Heavy-chain and light-chain changes in an antibody Fv against a DUF2195 family protein from Vibrio

The target is a DUF2195 family protein from Vibrio, and the binder is an antibody Fv, a heavy-chain variable domain paired with a light-chain one. The site sets a mixed chemical problem. Greasy strand residues lie beside a lysine, a pair of acids sits on a nearby loop, and glutamines and glycines fill much of the rest. A binder has to bury nonpolar surface there without leaving charges unanswered. Every structure and every effect on binding described here was computed, and none was measured.

Target sequence: MKFKFLTLLMFVSLNLNAGDTTVETFVHAVYTYGRDTGQAENMLVVKVSNPVQGCEDGFYISPEDNRTNSGFSSLLLSAFHANSKVYFAAYTHDLKIGQHCKAHSIGLVR

Starting heavy-chain and light-chain sequences: VH: EVQLVESGGGLIQPGGSLRLSCVVSGFTLSNYRMSWIRQAPGKGLEWVSVILSDGDIHYADSVKGRFTISRDSSQNTLYLQMNSLRAEDTAVYYCARLNTISNAWGQGTLVTVSS VL: DIQMTQSPSPLSASVGDRVTITCQASQDILIFLNWYQQKPGKAPKLLIHDAAILQAGVPSRFSGSGSGTDFTFTISSLQPEDIATYYCQQEYSTSLTFGGGTKVEIK

Co-folded model of the target and the binder:
């Protein structure tokens, strides 16, 4: 999937913020998918309790990101079990699957 | 309790116009993508239109240019303006919140397009 | 728009039979496929989301599987109350297209 940059003078370093959203919400469900699911293998799909504008279906963590950083699944599991707020930073213009936004950062907050 | 109530259906001649309304309660309309789905008598479900929470709008090819979806968040009401109606637009029209965590449909309103 | 093709349509079966309905998408939709049940005169009811996940309160005789372009919905032992039309629906894109439906009848 092509990442679309906004046309600004500092294009390489600055345009990621123009397409980003940050939100705190609660995890309703987290799914991951096994080997025989094709390109869904290792993707994390996150459903949230309160819909986020622009990301109404929730979030996903790409197979590559989940494969290379176990922190995503660990933090989401902890948030789900504890019913804790999760901070999501995600892209809202490109890289969506349906209305699942691609998350690039997550954190637990209280 | 989540409720969706459609109204505005009826009998209309080909070429005519109707405006459907869907009054919602139990949730804030603008927090969810909202859809119109129709079902011709004896036929399957056909997606018609969606308005996303951010206001982006999409239509099925069969209605593009003739139908307009809109919402009024202050009245928690979703609308479908249907112009240049044709016989094949005859259907029960459902208003739906197609969210997998909290899926909800209205009971539908019948639109009949006939001479 | 993503085209969704269901089969069979219609389907007749006896109480207690295993019923299988298939749905094929015109492109890879990963696992973003839902199954609905519609009884006559009623609005559709979501049974299964994201290929295989049962909604709360849905009996365990209902199941779903598949990914990519090919999906299967199964009723392990058909009951009289399962007489309905079943629809697949993709949510991979913003155009939330449905399959043509499979009417399940008792023979």
């Amino acid at each position: 999937m092509k990442f679309k940059f906004l046309t600004l003078l500092m294009f390489v370093s600055l345009n990621l913020n123009a397409g980003d959203t940050t939100v705190e919400t609660f995890v309703h469900a987290v799914y991951t998918y096994g080997r025989d699911t094709g390109q869904a293998e290792n993707m994390l799909v996150v459903k949230v309790s309160n819909p986020v504008q622009g990301c109404e279906d929730g979030f996903y963590i790409s197979p590559e990101d989940n494969r290379t950083n176990s922190g995503f699944s660990s933090l989401l599991l902890s948030a789900f079990h504890a019913n804790s707020k999760v901070y999501f930073a995600a892209y809202t213009h490109d890289l969506k699957i349906g209305q699942h936004c691609k998350a690039h950062s997550i954190g637990l907050v209280r | 309790e989540v409720q969706l109530v459609e109204s505005g259906g009826g009998l209309i001649q080909p070429g005519g116009s109707l405006r459907l309304s869907c009054v919602v309660s139990g949730f804030t309309l603008s927090n969810y993508r909202m859809s119109w789905i129709r079902q011709a008598p004896g036929k399957g479900l056909e997606w018609v239109s969606v308005i996303l929470s951010d206001g982006d709008i999409h239509y099925a090819d069969s209605v593009k240019g003739r139908f307009t979806i809109s919402r009024d968040s202050s009245q928690n009401t979703l609308y479908l303006q249907m112009n240049s109606l044709r016989a094949e637009d005859t259907a029960v029209y459902y208003c739906a919140r197609l969210n997998t965590i909290s899926n909800a449909w209205g009971q539908g309103t019948l639109v009949t397009v006939s001479s | 728009d993503i085209q969704m093709t269901q089969s069979p349509s219609p389907l007749s079966a006896s109480v207690g039979d295993r019923v299988t309905i298939t749905c094929q998408a015109s492109q890879d939709i990963l696992i973003f496929l839902n199954w609905y049940q519609q009884k006559p005169g009623k609005a559709p009811k979501l049974l299964i989301h994201d290929a295989a996940i049962l909604q709360a309160g849905v009996p365990s005789r209902f199941s779903g599987s598949g990914s990519g372009t090919d999906f299967t919905f199964t009723i392990s032992s058909l009951q009289p109350e399962d007489i309905a039309t079943y629809y697949c629906q993709q949510e991979y894109s913003t155009s939330l297209t449905f399959g043509g439906g499979t009417k399940v009848e008792i023979k």

Residues are numbered sequentially along each chain, not by an antibody scheme. In the starting model, the light chain covered the target's Met43, Val45 and Ile97 and reached Lys47, while the heavy chain faced the loop carrying Gln53, Glu56 and Asp57. Each mutant was compared with the working design, meaning the best one so far.

It is light-chain Phe32→Ser whose consequences for binding are reported first: predicted binding worsened by a large margin, and the change was dropped. Phe32, in the first light-chain loop, had packed against the target's Met43, Val45, Ile97 and His100. The model of the mutant was too uncertain to show what Ser32 did. A small polar side chain probably could not replace the aromatic ring on this nonpolar surface.

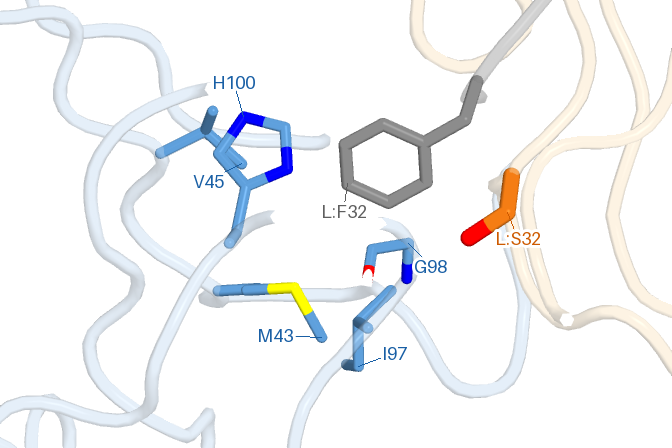
Close-up of light-chain Phe32→Ser, old side chain gray and new one orange, with the target's Met43, Val45, Ile97, Gly98 and His100 in blue. Throughout, dashed lines are the polar contacts of just the one model drawn; the text goes by what most predictions agree on, which may be fewer bonds.

The next mutant paired heavy-chain Thr100→Ser with light-chain Phe32→His. The effect on target engagement was a large predicted reduction relative to the working design, which stayed as it was. Thr100, in the third heavy-chain loop, had only grazed the target's Lys47, whereas Phe32 held the greasy contacts just described. No reliable arrangement emerged for either new residue. Histidine is aromatic but more polar than phenylalanine, which may have counted against it, although the pairing leaves the blame unassigned.

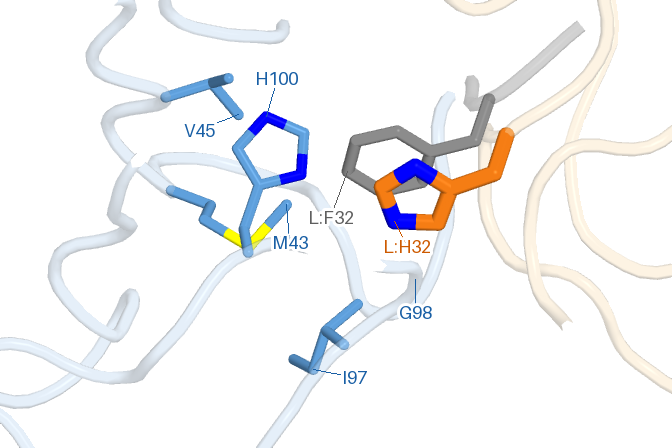
Close-up of light-chain Phe32→His with the target's Met43, Val45, Ile97, Gly98 and His100.

Relative to the working design, light-chain Asp50→Phe greatly weakened the predicted association with the target, and it was not kept. Asp50, in the second light-chain loop, had formed a salt bridge with the target's Lys47. The mutant's own pose could not be trusted, so any new contacts are unknown. Phenylalanine carries no charge, and the likely cost was a lysine left without its partner.

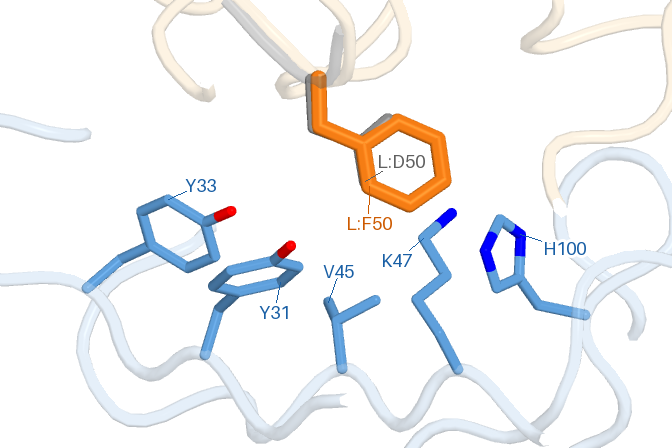
Close-up of light-chain Asp50→Phe, the variant laid onto the earlier design's pose, with the target's Tyr31, Tyr33, Val45, Lys47 and His100.

Light-chain Ile31→Leu and Tyr92→Leu were evaluated together for their effect on binding to the target, and the computed call was strongly unfavorable. The working design was unchanged. Ile31 had packed on the target's Tyr33. Tyr92, in the third light-chain loop, had packed on Ile97 and shared a backbone-to-backbone hydrogen bond with Gly98. The mutant gave no dependable view of either leucine, so the contacts cannot say which change did the harm.

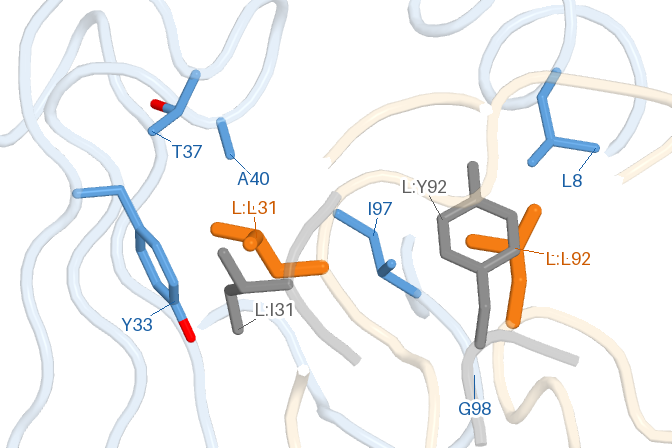
Close-up of light-chain Ile31→Leu and Tyr92→Leu with the target's Leu8, Tyr33, Thr37, Ala40, Ile97 and Gly98.

Predicted binding with heavy-chain Asp54→Leu improved, and the change was carried forward. Asp54, in the second heavy-chain loop, had made only slight contact with the target's Gln53 and Glu56. Leu54 instead packed on Gln53 and Gly54. The gain may reflect both the added nonpolar contact and the removal of a negative charge from beside an acidic residue.

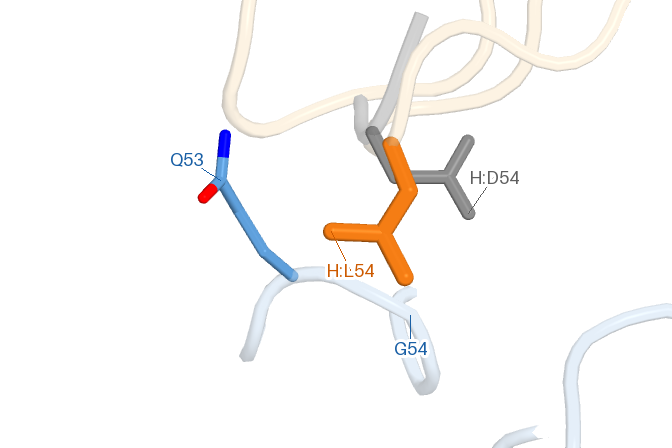
Close-up of heavy-chain Asp54→Leu with the target's Gln53 and Gly54.

It is the pair light-chain Ala52→Pro and Ile53→His whose consequences are reported next: predicted binding improved, and both changes joined the working design. Ala52 had no steady contact with the target, and Pro52 only brushed Tyr33. Ile53 had packed on Tyr31; His53 kept that contact and added a hydrogen bond to Tyr33. Elsewhere, heavy-chain Thr100 gained a hydrogen bond to Lys47, and the backbone of light-chain Asp50 gained one to Tyr33. Histidine's ability to both stack and hydrogen-bond suits a tyrosine-rich patch, but the two changes were never separated.

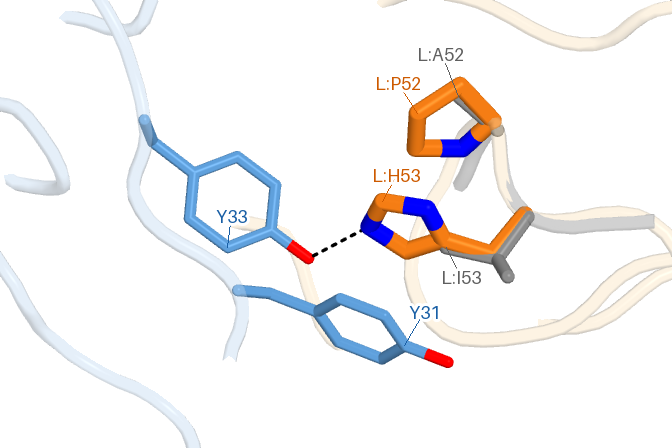
Close-up of light-chain Ala52→Pro and Ile53→His with the target's Tyr31 and Tyr33.

The predicted effect of heavy-chain Ser53→Leu on target engagement was a reduction relative to the working design, so serine was retained. The Ser53 side chain had hydrogen-bonded to Glu56 and to the backbone of Gly54 on the target. Leu53 packed on Pro51, Gln53 and Glu56 and kept its backbone hydrogen bond to Glu56, but its side chain cannot hydrogen-bond. Nearby, heavy-chain Ser30 lost a backbone hydrogen bond to Gln53, and Arg33 lost its backbone hydrogen bond to Glu56 and its packing there. More greasy contact apparently did not repay the lost polar ones.

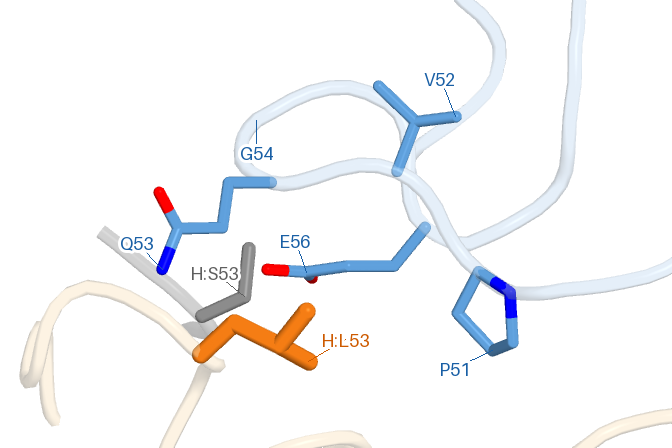
Close-up of heavy-chain Ser53→Leu with the target's Pro51, Val52, Gln53, Gly54 and Glu56.

Heavy-chain Ile101→Tyr and light-chain Phe32→Trp were tried together. Relative to the working design, the pair weakened the predicted association with the target, and neither was kept. Ile101 had packed on the target's His28 and Lys47; Tyr101 kept both, touched Ala29 and hydrogen-bonded to Tyr31. Trp32 kept all of Phe32's contacts and added Gly98. The one listed loss was heavy-chain Leu52's packing on Gln99. These contacts do not explain the decline, and the pair does not show which change caused it.

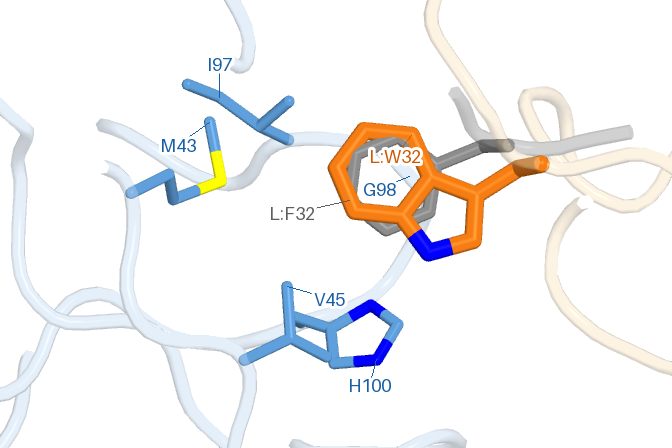
Close-up of light-chain Phe32→Trp with the target's Met43, Val45, Ile97, Gly98 and His100.

Light-chain Leu30→Trp was evaluated for its effect on binding to the target, and the predicted call was favorable; tryptophan entered the working design. Leu30, in the first light-chain loop, had packed on the target's Gln39 and Met43. Trp30 held those and extended to Ala40 and Ile97. Light-chain Asp28 also gained a hydrogen bond to Gln39, and the Ser67 side chain gained one to the backbone of Asp36. The larger aromatic surface probably covered more of this largely nonpolar patch.

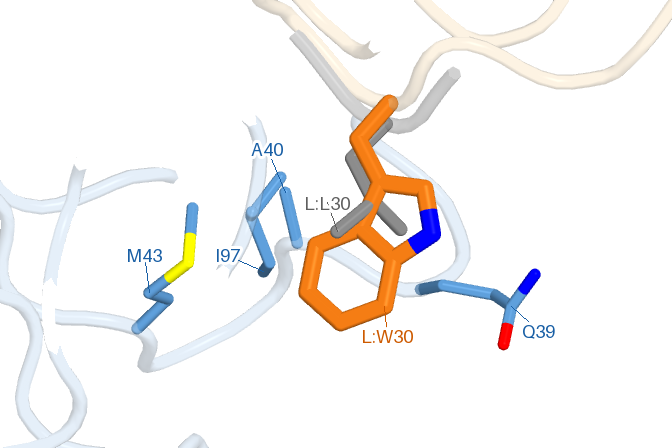
Close-up of light-chain Leu30→Trp with the target's Gln39, Ala40, Met43 and Ile97.

Predicted binding with heavy-chain Arg33→Phe and Leu98→Val together worsened by a large margin, and the working design stood. Arg33, in the first heavy-chain loop, had packed on the target's Glu56 and formed a salt bridge with Asp57. Phe33 packed on Glu56 and Gln99, but the salt bridge was gone. Leu98, which had barely met Asp57, became a valine with no steady contact. Losing the positive charge opposite two acids is a plausible cause, though this mutant alone cannot prove it.

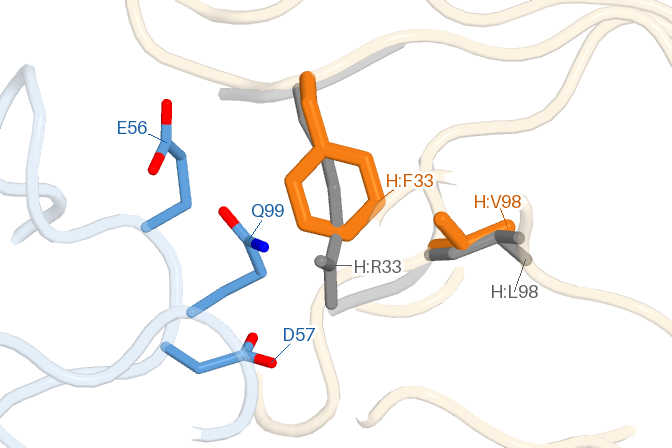
Close-up of heavy-chain Arg33→Phe and Leu98→Val with the target's Glu56, Asp57 and Gln99.

It is heavy-chain Leu98→Val alone whose consequences are reported here: predicted binding held at about the same level, and leucine was retained. The marginal contact with the target's Asp57 again disappeared, without visible cost. Set beside the previous mutant, this points to Arg33→Phe as the main source of that large loss, unless the two changes acted jointly.

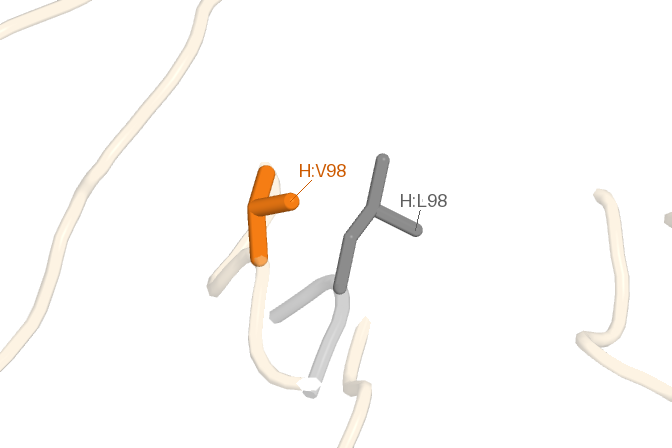
Close-up of heavy-chain Leu98→Val, with no target residue close enough to be drawn.

The predicted effect of light-chain Ile31→Leu, now tested alone, was reduced target engagement relative to the working design, and isoleucine stayed. In the current model Ile31 packed on the target's Tyr33, Thr37, Ala40 and Met43. Leu31 kept all but Met43, and the backbone of light-chain Asp50 lost its hydrogen bond to Tyr33. Leucine is just as greasy and the same size, so the difference may lie in side-chain shape.

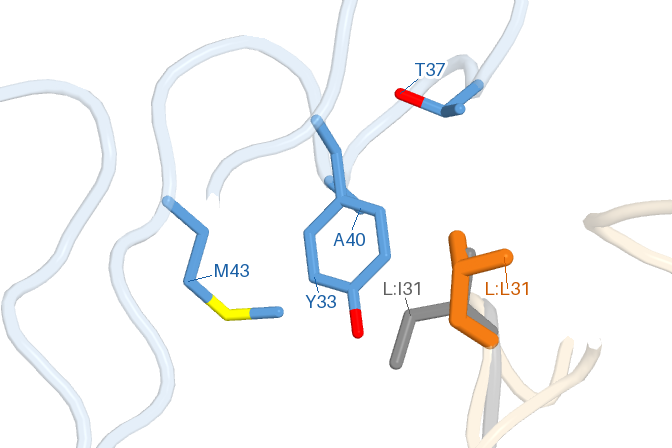
Close-up of light-chain Ile31→Leu with the target's Tyr33, Thr37, Ala40 and Met43.

Relative to the working design, light-chain Phe32→Pro greatly weakened the predicted association with the target, and it was dropped. Pro32 made no steady contact with the target, giving up Met43, Val45, Ile97 and His100. Trp30 shifted onto Val45 and His100, and His53 packed on Tyr33, but that did not compensate. On the heavy chain, Leu52 lost its packing on Gln99, Asn99 its hydrogen bond to the backbone of Glu56, and Thr100 its hydrogen bond to Lys47. Proline has no aromatic ring to fill the space, which probably explains much of the loss.

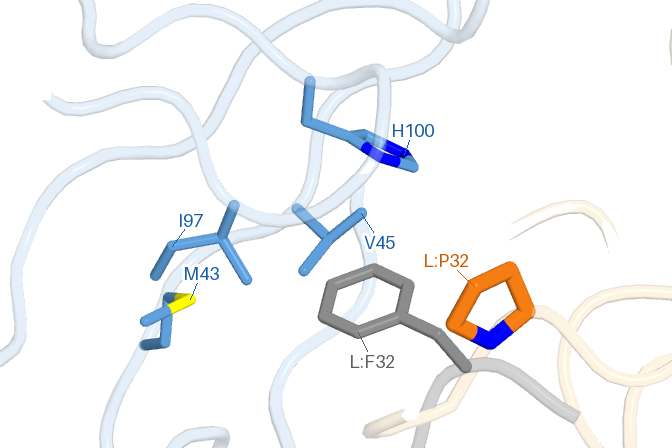
Close-up of light-chain Phe32→Pro with the target's Met43, Val45, Ile97 and His100.

Heavy-chain Ile101→Val was evaluated for its effect on binding to the target, and the computed call was neutral; the working design kept isoleucine. Ile101, in the third heavy-chain loop, packed on the target's His28 and Lys47, and Val101 did the same. Valine is only slightly smaller and equally nonpolar, which fits the unchanged result.

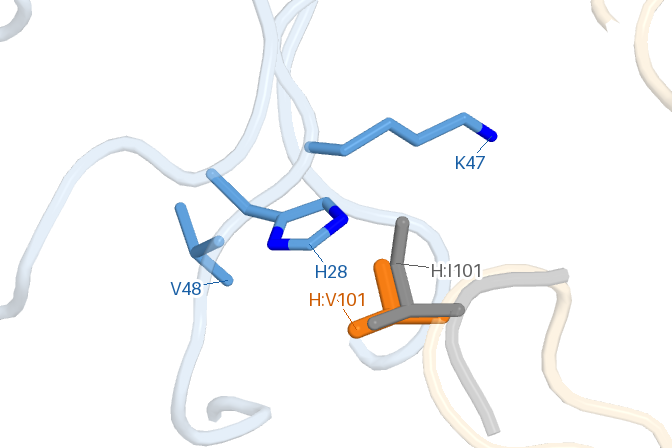
Close-up of heavy-chain Ile101→Val with the target's His28, Lys47 and Val48.

Predicted binding with light-chain Ile31→Tyr worsened, and isoleucine was kept again. Tyr31 still packed on the target's Tyr33 and Thr37 but lost Ala40 and Met43. Heavy-chain Leu52 moved its packing from Gln99 to Glu56, while Asn99 and Thr100 lost their hydrogen bonds to the Glu56 backbone and to Lys47. Light-chain Phe32 and Tyr92 gained packing on Gly98. A bulkier, more polar side chain seems to have fitted this spot poorly.

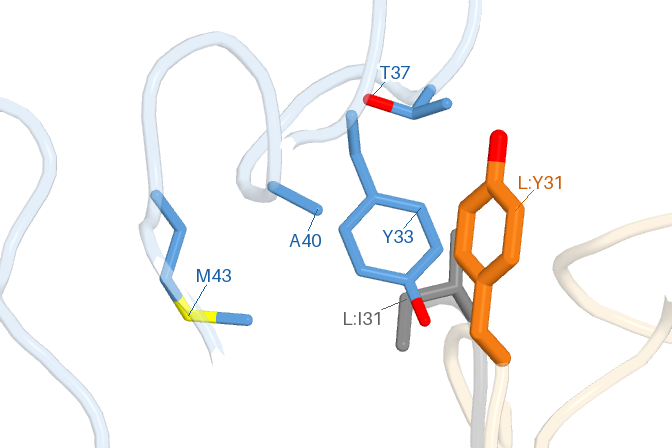
Close-up of light-chain Ile31→Tyr with the target's Tyr33, Thr37, Ala40 and Met43.

It is heavy-chain Leu98→Ser whose consequences are reported here: predicted binding held at about the same level, and the working design did not change. Ser98, like Leu98, scarcely met the target's Asp57. Around it, Leu52 exchanged Gln99 for Glu56, the Thr100 backbone gained a hydrogen bond to Asp57, and light-chain Phe32 gained packing on Gly98. Light-chain Tyr92 lost its packing on Ile97 and its backbone pairing with Gly98. These gains and losses may have roughly balanced.

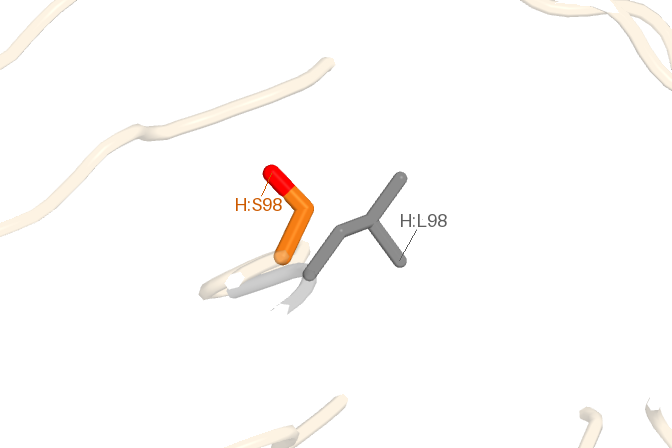
Close-up of heavy-chain Leu98→Ser, with no target residue close enough to be drawn.

The best design overall therefore carried heavy-chain Asp54→Leu with light-chain Leu30→Trp, Ala52→Pro and Ile53→His, and its predicted binding was far better than the starting design's.

Final heavy-chain and light-chain sequences: VH: EVQLVESGGGLIQPGGSLRLSCVVSGFTLSNYRMSWIRQAPGKGLEWVSVILSLGDIHYADSVKGRFTISRDSSQNTLYLQMNSLRAEDTAVYYCARLNTISNAWGQGTLVTVSS VL: DIQMTQSPSPLSASVGDRVTITCQASQDIWIFLNWYQQKPGKAPKLLIHDAPHLQAGVPSRFSGSGSGTDFTFTISSLQPEDIATYYCQQEYSTSLTFGGGTKVEIK

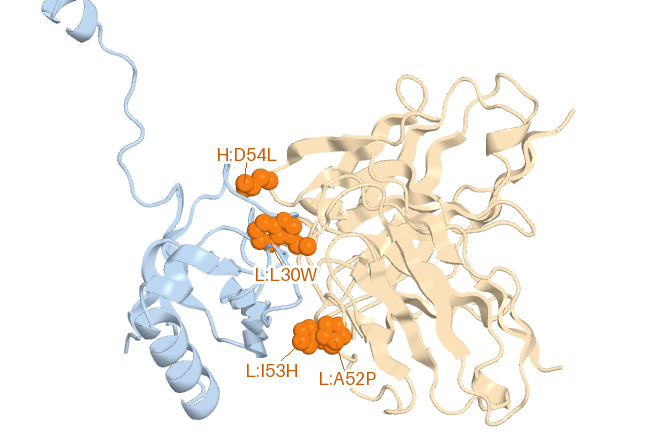
The whole final complex, with the target pale blue, the binder pale orange, and the side chains that differ from the start shown as orange spheres.

For this target, the predictions favor a greasy light-chain surface over Met43, Val45 and Ile97. Position 32 wants phenylalanine: serine and proline failed badly alone, histidine failed badly beside a second change, and tryptophan lost ground in a pair that leaves its own effect open. Position 30 favors a broad tryptophan, and position 31 favors isoleucine over leucine or tyrosine. Light-chain Asp50 should keep its negative charge for the target's Lys47, and histidine at position 53 looks useful against the tyrosines, though it was tested only with Pro52.

On the heavy chain, the predictions favor a positive Arg33 facing Glu56 and Asp57, a small hydrogen-bonding serine at 53, and a nonpolar leucine in place of aspartate at 54. Position 101 accepts isoleucine or valine, and position 98 appears tolerant. What to avoid is removing charges that pair with the target, trading serine's hydrogen bonds for bulk, or placing small or polar side chains where Phe32 sits. One unresolved feature is light-chain Glu91, a negative charge close to the target's Asp57; it was never varied, so its cost is unknown.